The starting design was a helical minibinder of 68 residues, modelled with its second and third helices lying against succinate dehydrogenase assembly factor 2 from Leeia.

The target sequence was: MSDFDRIRWRSRRGLLELDIILERFLINEWHGLSLEEQAIYVEILEETDNDLLDMLNGRTDTQVAHWVPMIERLRKA

The binder began as: MRKALRKARRLLRKNRHLFSEESVELIESFLDISENATENVPSYVPFYEAWVLELIQLLKREARKAAQ

Binder helix 2 faced an arginine-rich stretch of the target that included Arg6, Arg10, Arg12 and Arg13. From helix 3, the aromatic residues Tyr44, Phe47, Tyr48 and Trp51 gathered around the target's Leu16, and both helices reached the target's Trp9. Every structure and effect described here came from a computational prediction, and real binding could differ.

The first variant combined two binder swaps, Leu26Asp in helix 2 and Glu62Asp in helix 3. Leu26 had rested on the target's Arg6 and Arg10, while Glu62 only grazed its Met1. The pair was predicted to be advantageous and became the parent, the design on which further swaps were made. Asp26 lay against the target's Trp9 and formed a salt bridge with Arg10, and Asp62 hydrogen-bonded to the backbone of Met1. Either polar contact could have helped, but their contributions could not be separated.

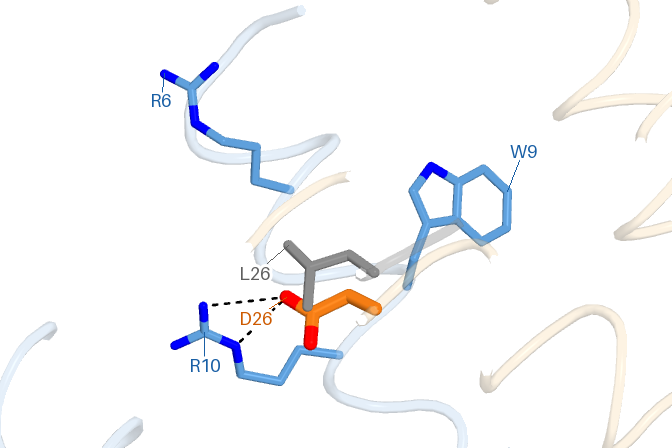
Leu26Asp is shown with the old side chain in gray, the new one in orange, and the target's Arg6, Trp9 and Arg10 in blue. In every panel, a dashed line is a polar contact in that particular model; the text goes by what most predictions agree on, which may be fewer bonds.

Next, Asp62Leu replaced the aspartate that bonded to the backbone of the target's Met1. This variant underperformed the parent in silico. Leucine still touched Met1, but its side chain could not form a hydrogen bond, which probably explained the loss. Binder residues Ser23 and Ile27 also lost their respective contacts with the target's Arg6 and Trp9.

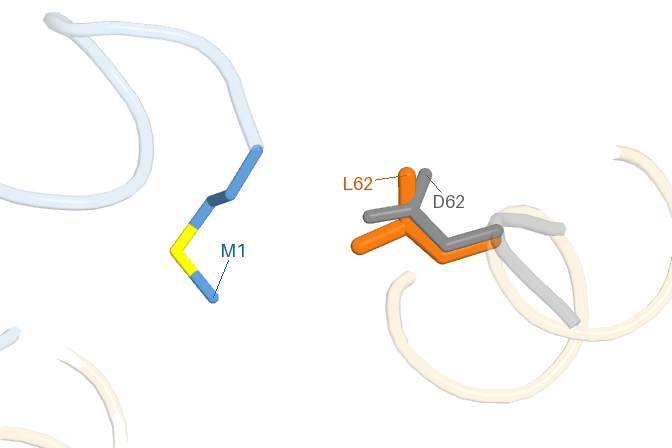
Asp62Leu is shown beside the target's Met1.

Asp26Trp and Leu55Trp were then tried together. Asp26 had touched the target's Trp9 and paired with Arg10, and Leu55, in helix 3, had also leaned on Trp9. The combination was predicted to be severely damaging. Trp26 met Arg10 without a salt bridge, Trp55 reached the target's Met1 and Trp9, and the binder's Ile27 lost touch with both of those residues. Two bulky rings may have crowded the interface, though neither could be blamed individually.

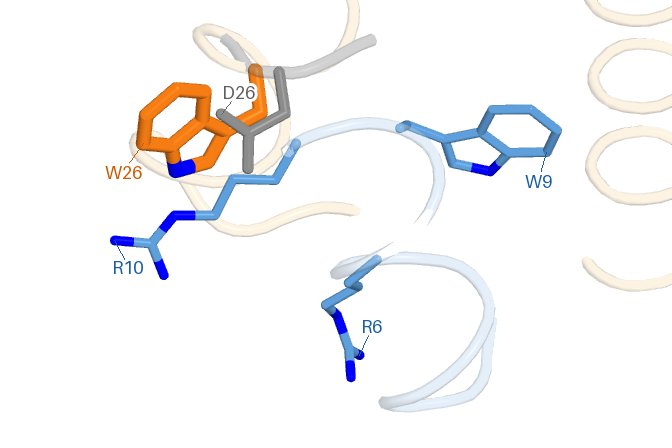
Asp26Trp appears with the target's Arg6, Trp9 and Arg10.

Phe30Lys changed a helix 2 residue whose ring had sat against the target's Trp9 and Arg12. The variant was predicted to bind far more weakly. It could not be placed on the target with any confidence, so there were no new contacts to interpret. Plausibly, a positive charge was a poor substitute for a hydrophobic ring so close to the target's arginines.

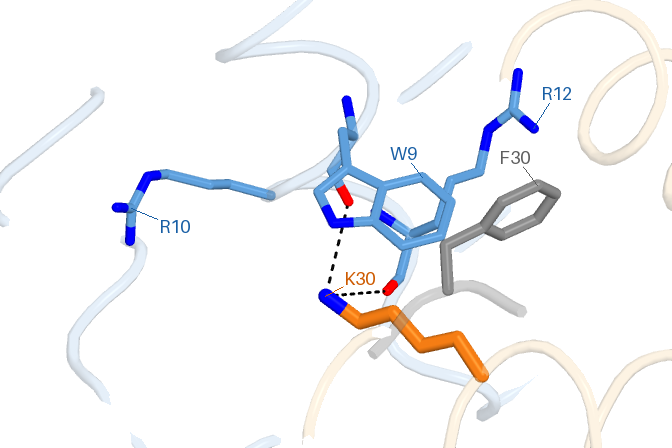
Phe30Lys is drawn with the target's Trp9, Arg10 and Arg12.

In helix 3, Leu58Asn replaced a leucine that, in the parent, touched the target's Met1 and Asp5. The swap was predicted to be helpful, and this variant became the parent. Asn58 formed a hydrogen bond with the target's Trp9, and the binder's Trp51 and Glu54 now touched that ring too. Tryptophan's ring NH can donate a hydrogen bond, so giving it a partner probably helped. The gain came even though the binder's Asp26 lost its salt bridge with the target's Arg10.

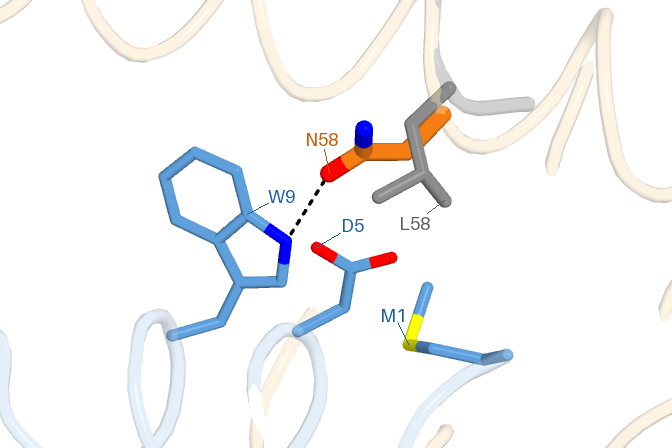
Leu58Asn is shown among the target's Met1, Asp5 and Trp9.

Asp62Leu was tried again on this new parent, where the aspartate both rested on the target's Met1 and bonded to its backbone. This time the swap was predicted to be very harmful. Leucine kept the contact without the bond, and the target's Trp9 lost its recently gained interactions with binder residues Trp51, Glu54 and Asn58. The larger penalty suggested that this parent had more to lose when the end of helix 3 was disturbed.

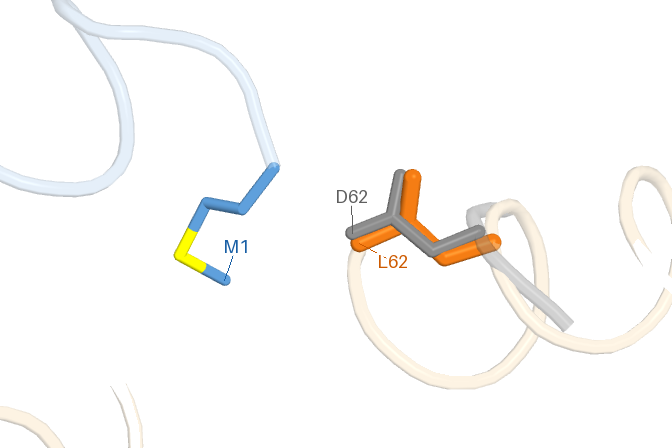
Asp62Leu is drawn next to the target's Met1.

Leu55Ile exchanged the leucine lying on the target's Trp9 for its isomer. In silico, the variant underperformed by a wide margin. Ile55 still touched Trp9, but the hydrogen bond from the binder's Asn58 disappeared, as did the contact between the binder's Ile33 and the target's Gly14. Isoleucine branches closer to the backbone than leucine, and that difference in shape may have upset the fit around the ring.

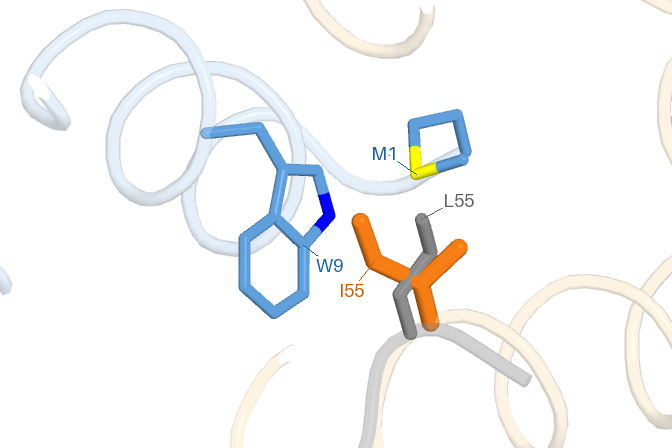
Leu55Ile appears with the target's Met1 and Trp9.

Back in helix 2, Phe30Met put a flexible hydrophobic chain where the ring had met the target's Trp9 and Arg12. Much weaker binding was predicted. Methionine reached both residues, yet the binder's Asn58 lost its bond to Trp9 and its Ile33 left the target's Gly14. Hydrophobic character alone seemed insufficient here, and a slender, unbranched chain perhaps filled the space poorly.

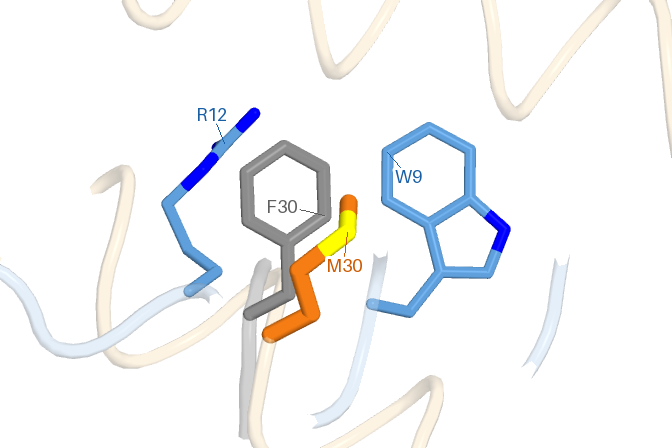
Phe30Met is shown with the target's Trp9 and Arg12.

Leu55Glu placed an acid where leucine had rested against the target's Trp9. It was predicted to be tolerated, with no real gain or loss, and the parent was retained. Glu55 both touched Trp9 and hydrogen-bonded to it, while the binder's Asn58 gave up its own bond. One polar partner apparently stood in for another, a compensation that isoleucine could not have offered.

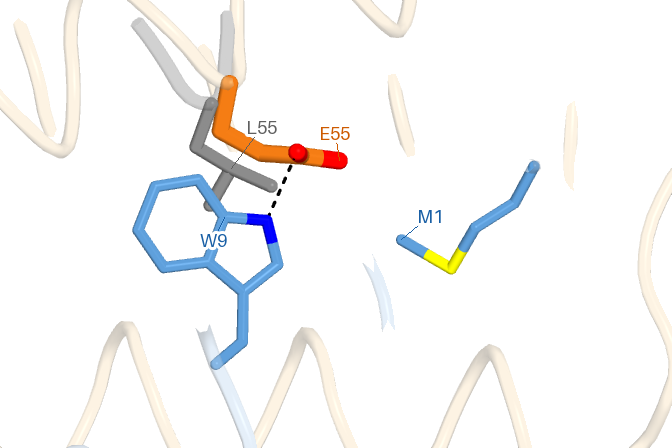
Leu55Glu is drawn with the target's Met1 and Trp9.

Asp26Trp was then made alone, at a point when the aspartate touched only the target's Arg10. The variant was predicted to bind more weakly than the parent. Tryptophan spread across the target's Arg6 and Arg10, and the contact with its Gly14 passed from the binder's Ile33 to Ala37. The ring may have been large enough to shift helix 2, although the contacts did not clearly explain the loss.

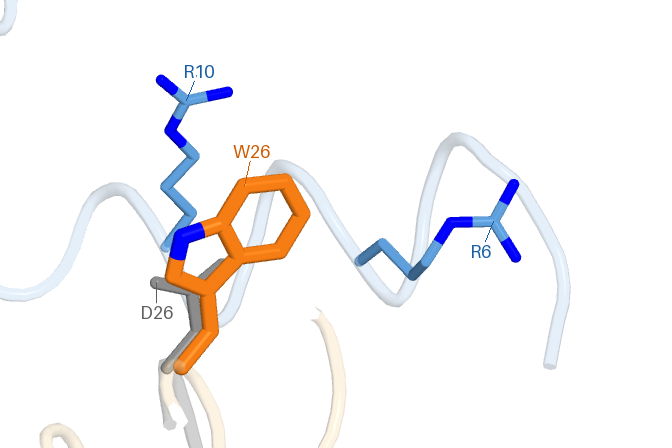
Asp26Trp appears beside the target's Arg6 and Arg10.

Phe30Ala substituted a methyl group for the side chain that lay against the target's Trp9 and Arg12. This was predicted to be highly damaging. Alanine made no lasting contact with the target, and the binder's Glu54 and Asn58 lost their interactions with Trp9. Position 30 probably needed enough bulk to span the gap and support that ring.

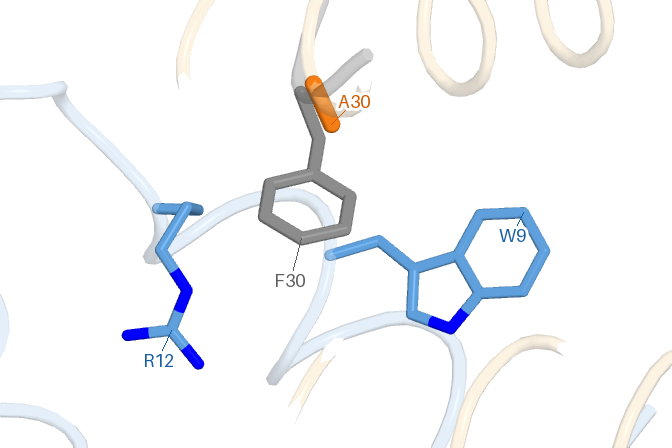
Phe30Ala is shown with the target's Trp9 and Arg12.

With Asp62Phe, an aromatic ring replaced the aspartate that touched the target's Met1 and bonded to its backbone. The variant badly underperformed in silico. Phenylalanine rested on Met1 without a hydrogen bond, just as leucine had. Taken together, these swaps suggested that the polar contact mattered more here than added hydrophobic surface.

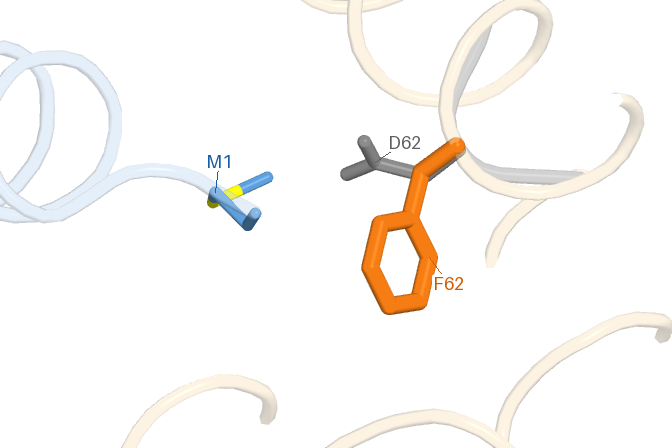
Asp62Phe is drawn beside the target's Met1.

Glu54Tyr altered a helix 3 residue that had formed a salt bridge with the target's Arg8 and touched its Trp9. The prediction was that the swap would be very harmful. Tyrosine lay against Arg8 but could not pair with its charge, and Trp9 lost its interactions with binder positions 51, 54 and 58. The salt bridge had likely helped to hold this part of the helix in place.

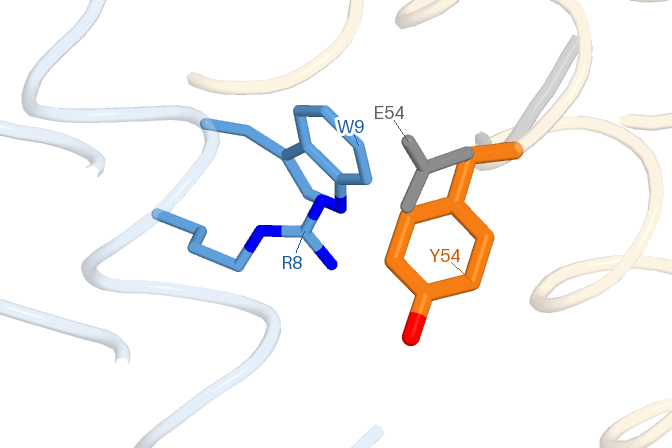
Glu54Tyr appears with the target's Arg8 and Trp9.

Another variant joined Lys3Glu in helix 1 with Ile33Thr in helix 2. Lys3 had made no consistent contact with the target, whereas Ile33 had touched its loop residues Arg13 and Gly14. The pair was predicted to be harmless but brought no advantage, so it was not carried forward. Glu3 likewise stayed out of the interface, Thr33 kept the contact with Arg13, and the binder's Ala37 picked up Gly14. That exchange may have left the loop about equally well covered.

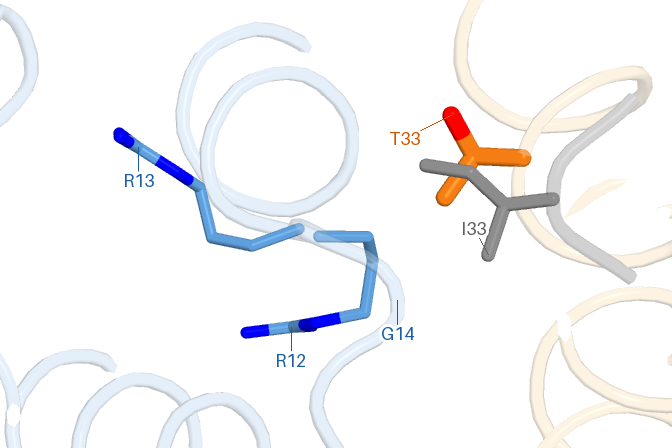
Ile33Thr is shown with the target's Arg12, Arg13 and Gly14.

Ser23Ala changed a helix 2 serine that had only brushed the target's Arg6. Predicted binding was essentially unchanged, and the parent stayed. Alanine settled against Arg6 and the binder's Asn58 gained contact with the target's Asp5, while the binder's Ile33 slipped off the target's Gly14. These modest changes probably balanced out.

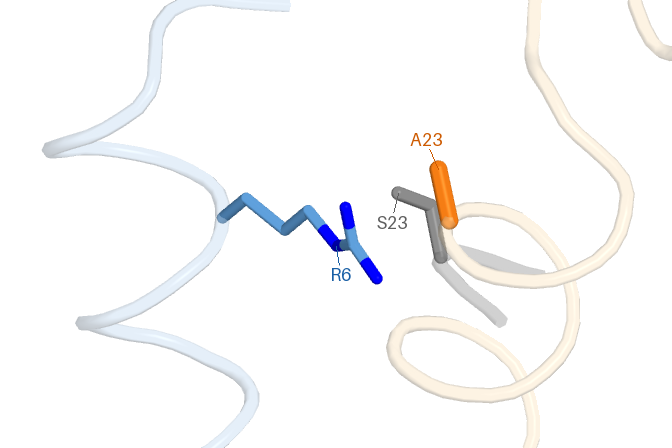
Ser23Ala is drawn next to the target's Arg6.

Ser23Asp, Asp26Ile, Phe30Leu and Lys60Glu arrived in a single variant. On the target, Ser23 had grazed Arg6, Asp26 had touched Arg10, and Phe30 had lain against Trp9 and Arg12; Lys60, in helix 3, had no regular partner there. This variant outperformed the parent in silico, and all four swaps were kept. Asp23 formed a salt bridge with Arg6 and touched the target's Met1, Ile26 spanned Arg6, Trp9 and Arg10, and Leu30 preserved the phenylalanine's contacts. Glu60 remained outside the interface.

The new charge pair and the broader packing at position 26 were both plausible contributors, but no swap was tested alone. Leucine, compact and branched, may have filled position 30 in a way that lysine, methionine and alanine had not, or its companions may have offset a cost.

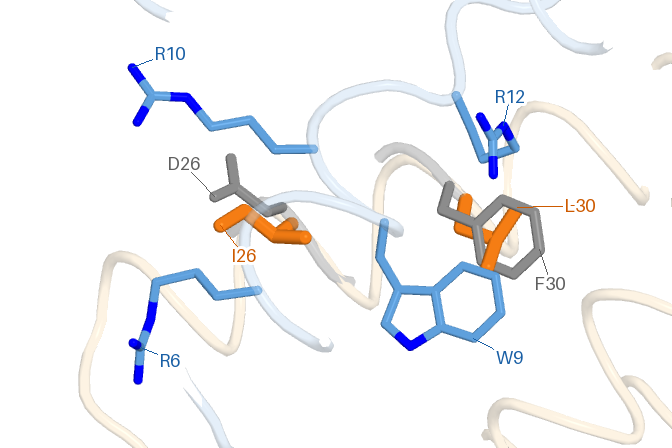
Asp26Ile and Phe30Leu appear with the target's Arg6, Trp9, Arg10 and Arg12.

That variant was the best design overall. It had a confidently modelled interface and was predicted to bind far more tightly than the starting design, from which it differed by Ser23Asp, Leu26Ile, Phe30Leu, Leu58Asn, Lys60Glu and Glu62Asp.

Its sequence was: MRKALRKARRLLRKNRHLFSEEDVEIIESLLDISENATENVPSYVPFYEAWVLELIQNLERDARKAAQ

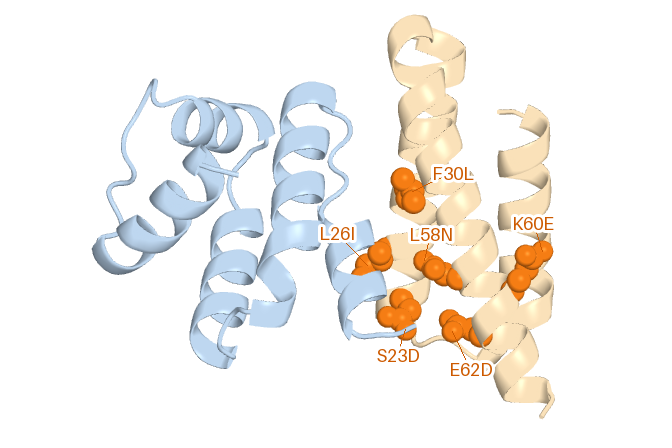
The whole final complex is shown with the target in pale blue, the binder in pale orange, and the side chains that differ from the start as orange spheres.

So what did this target want from a binder? The predictions favored, first, a close fit around the target's Trp9, supplied by binder residues Ile26, Leu30, Trp51, Glu54 and Leu55, with a hydrogen bond from Asn58. Many of the large losses coincided with losing that bond. Position 30 was served by phenylalanine or, alongside other swaps, leucine, and position 55 accepted leucine or a glutamate that supplied the hydrogen bond itself.

Around that center, the predictions favored complementary charges and polar partners. The binder's Glu22, Asp23 and Glu54 paired with the target's Arg10, Arg6 and Arg8, respectively, its Arg61 paired with the target's Asp5, and its Asp62 bonded to the backbone of the target's Met1. The aromatic residues at binder positions 44, 47, 48 and 51 still covered the target's Leu16 at the end, although they were never varied and their importance went untested.

The choices to avoid, as modelled, were lysine, methionine or alanine at position 30, tryptophan at 26, tyrosine at 54, isoleucine at 55, and leucine or phenylalanine at 62. Overall, the predictions favored well-fitted packing around the target's tryptophan, a polar partner for its ring, and acids facing the nearby arginines.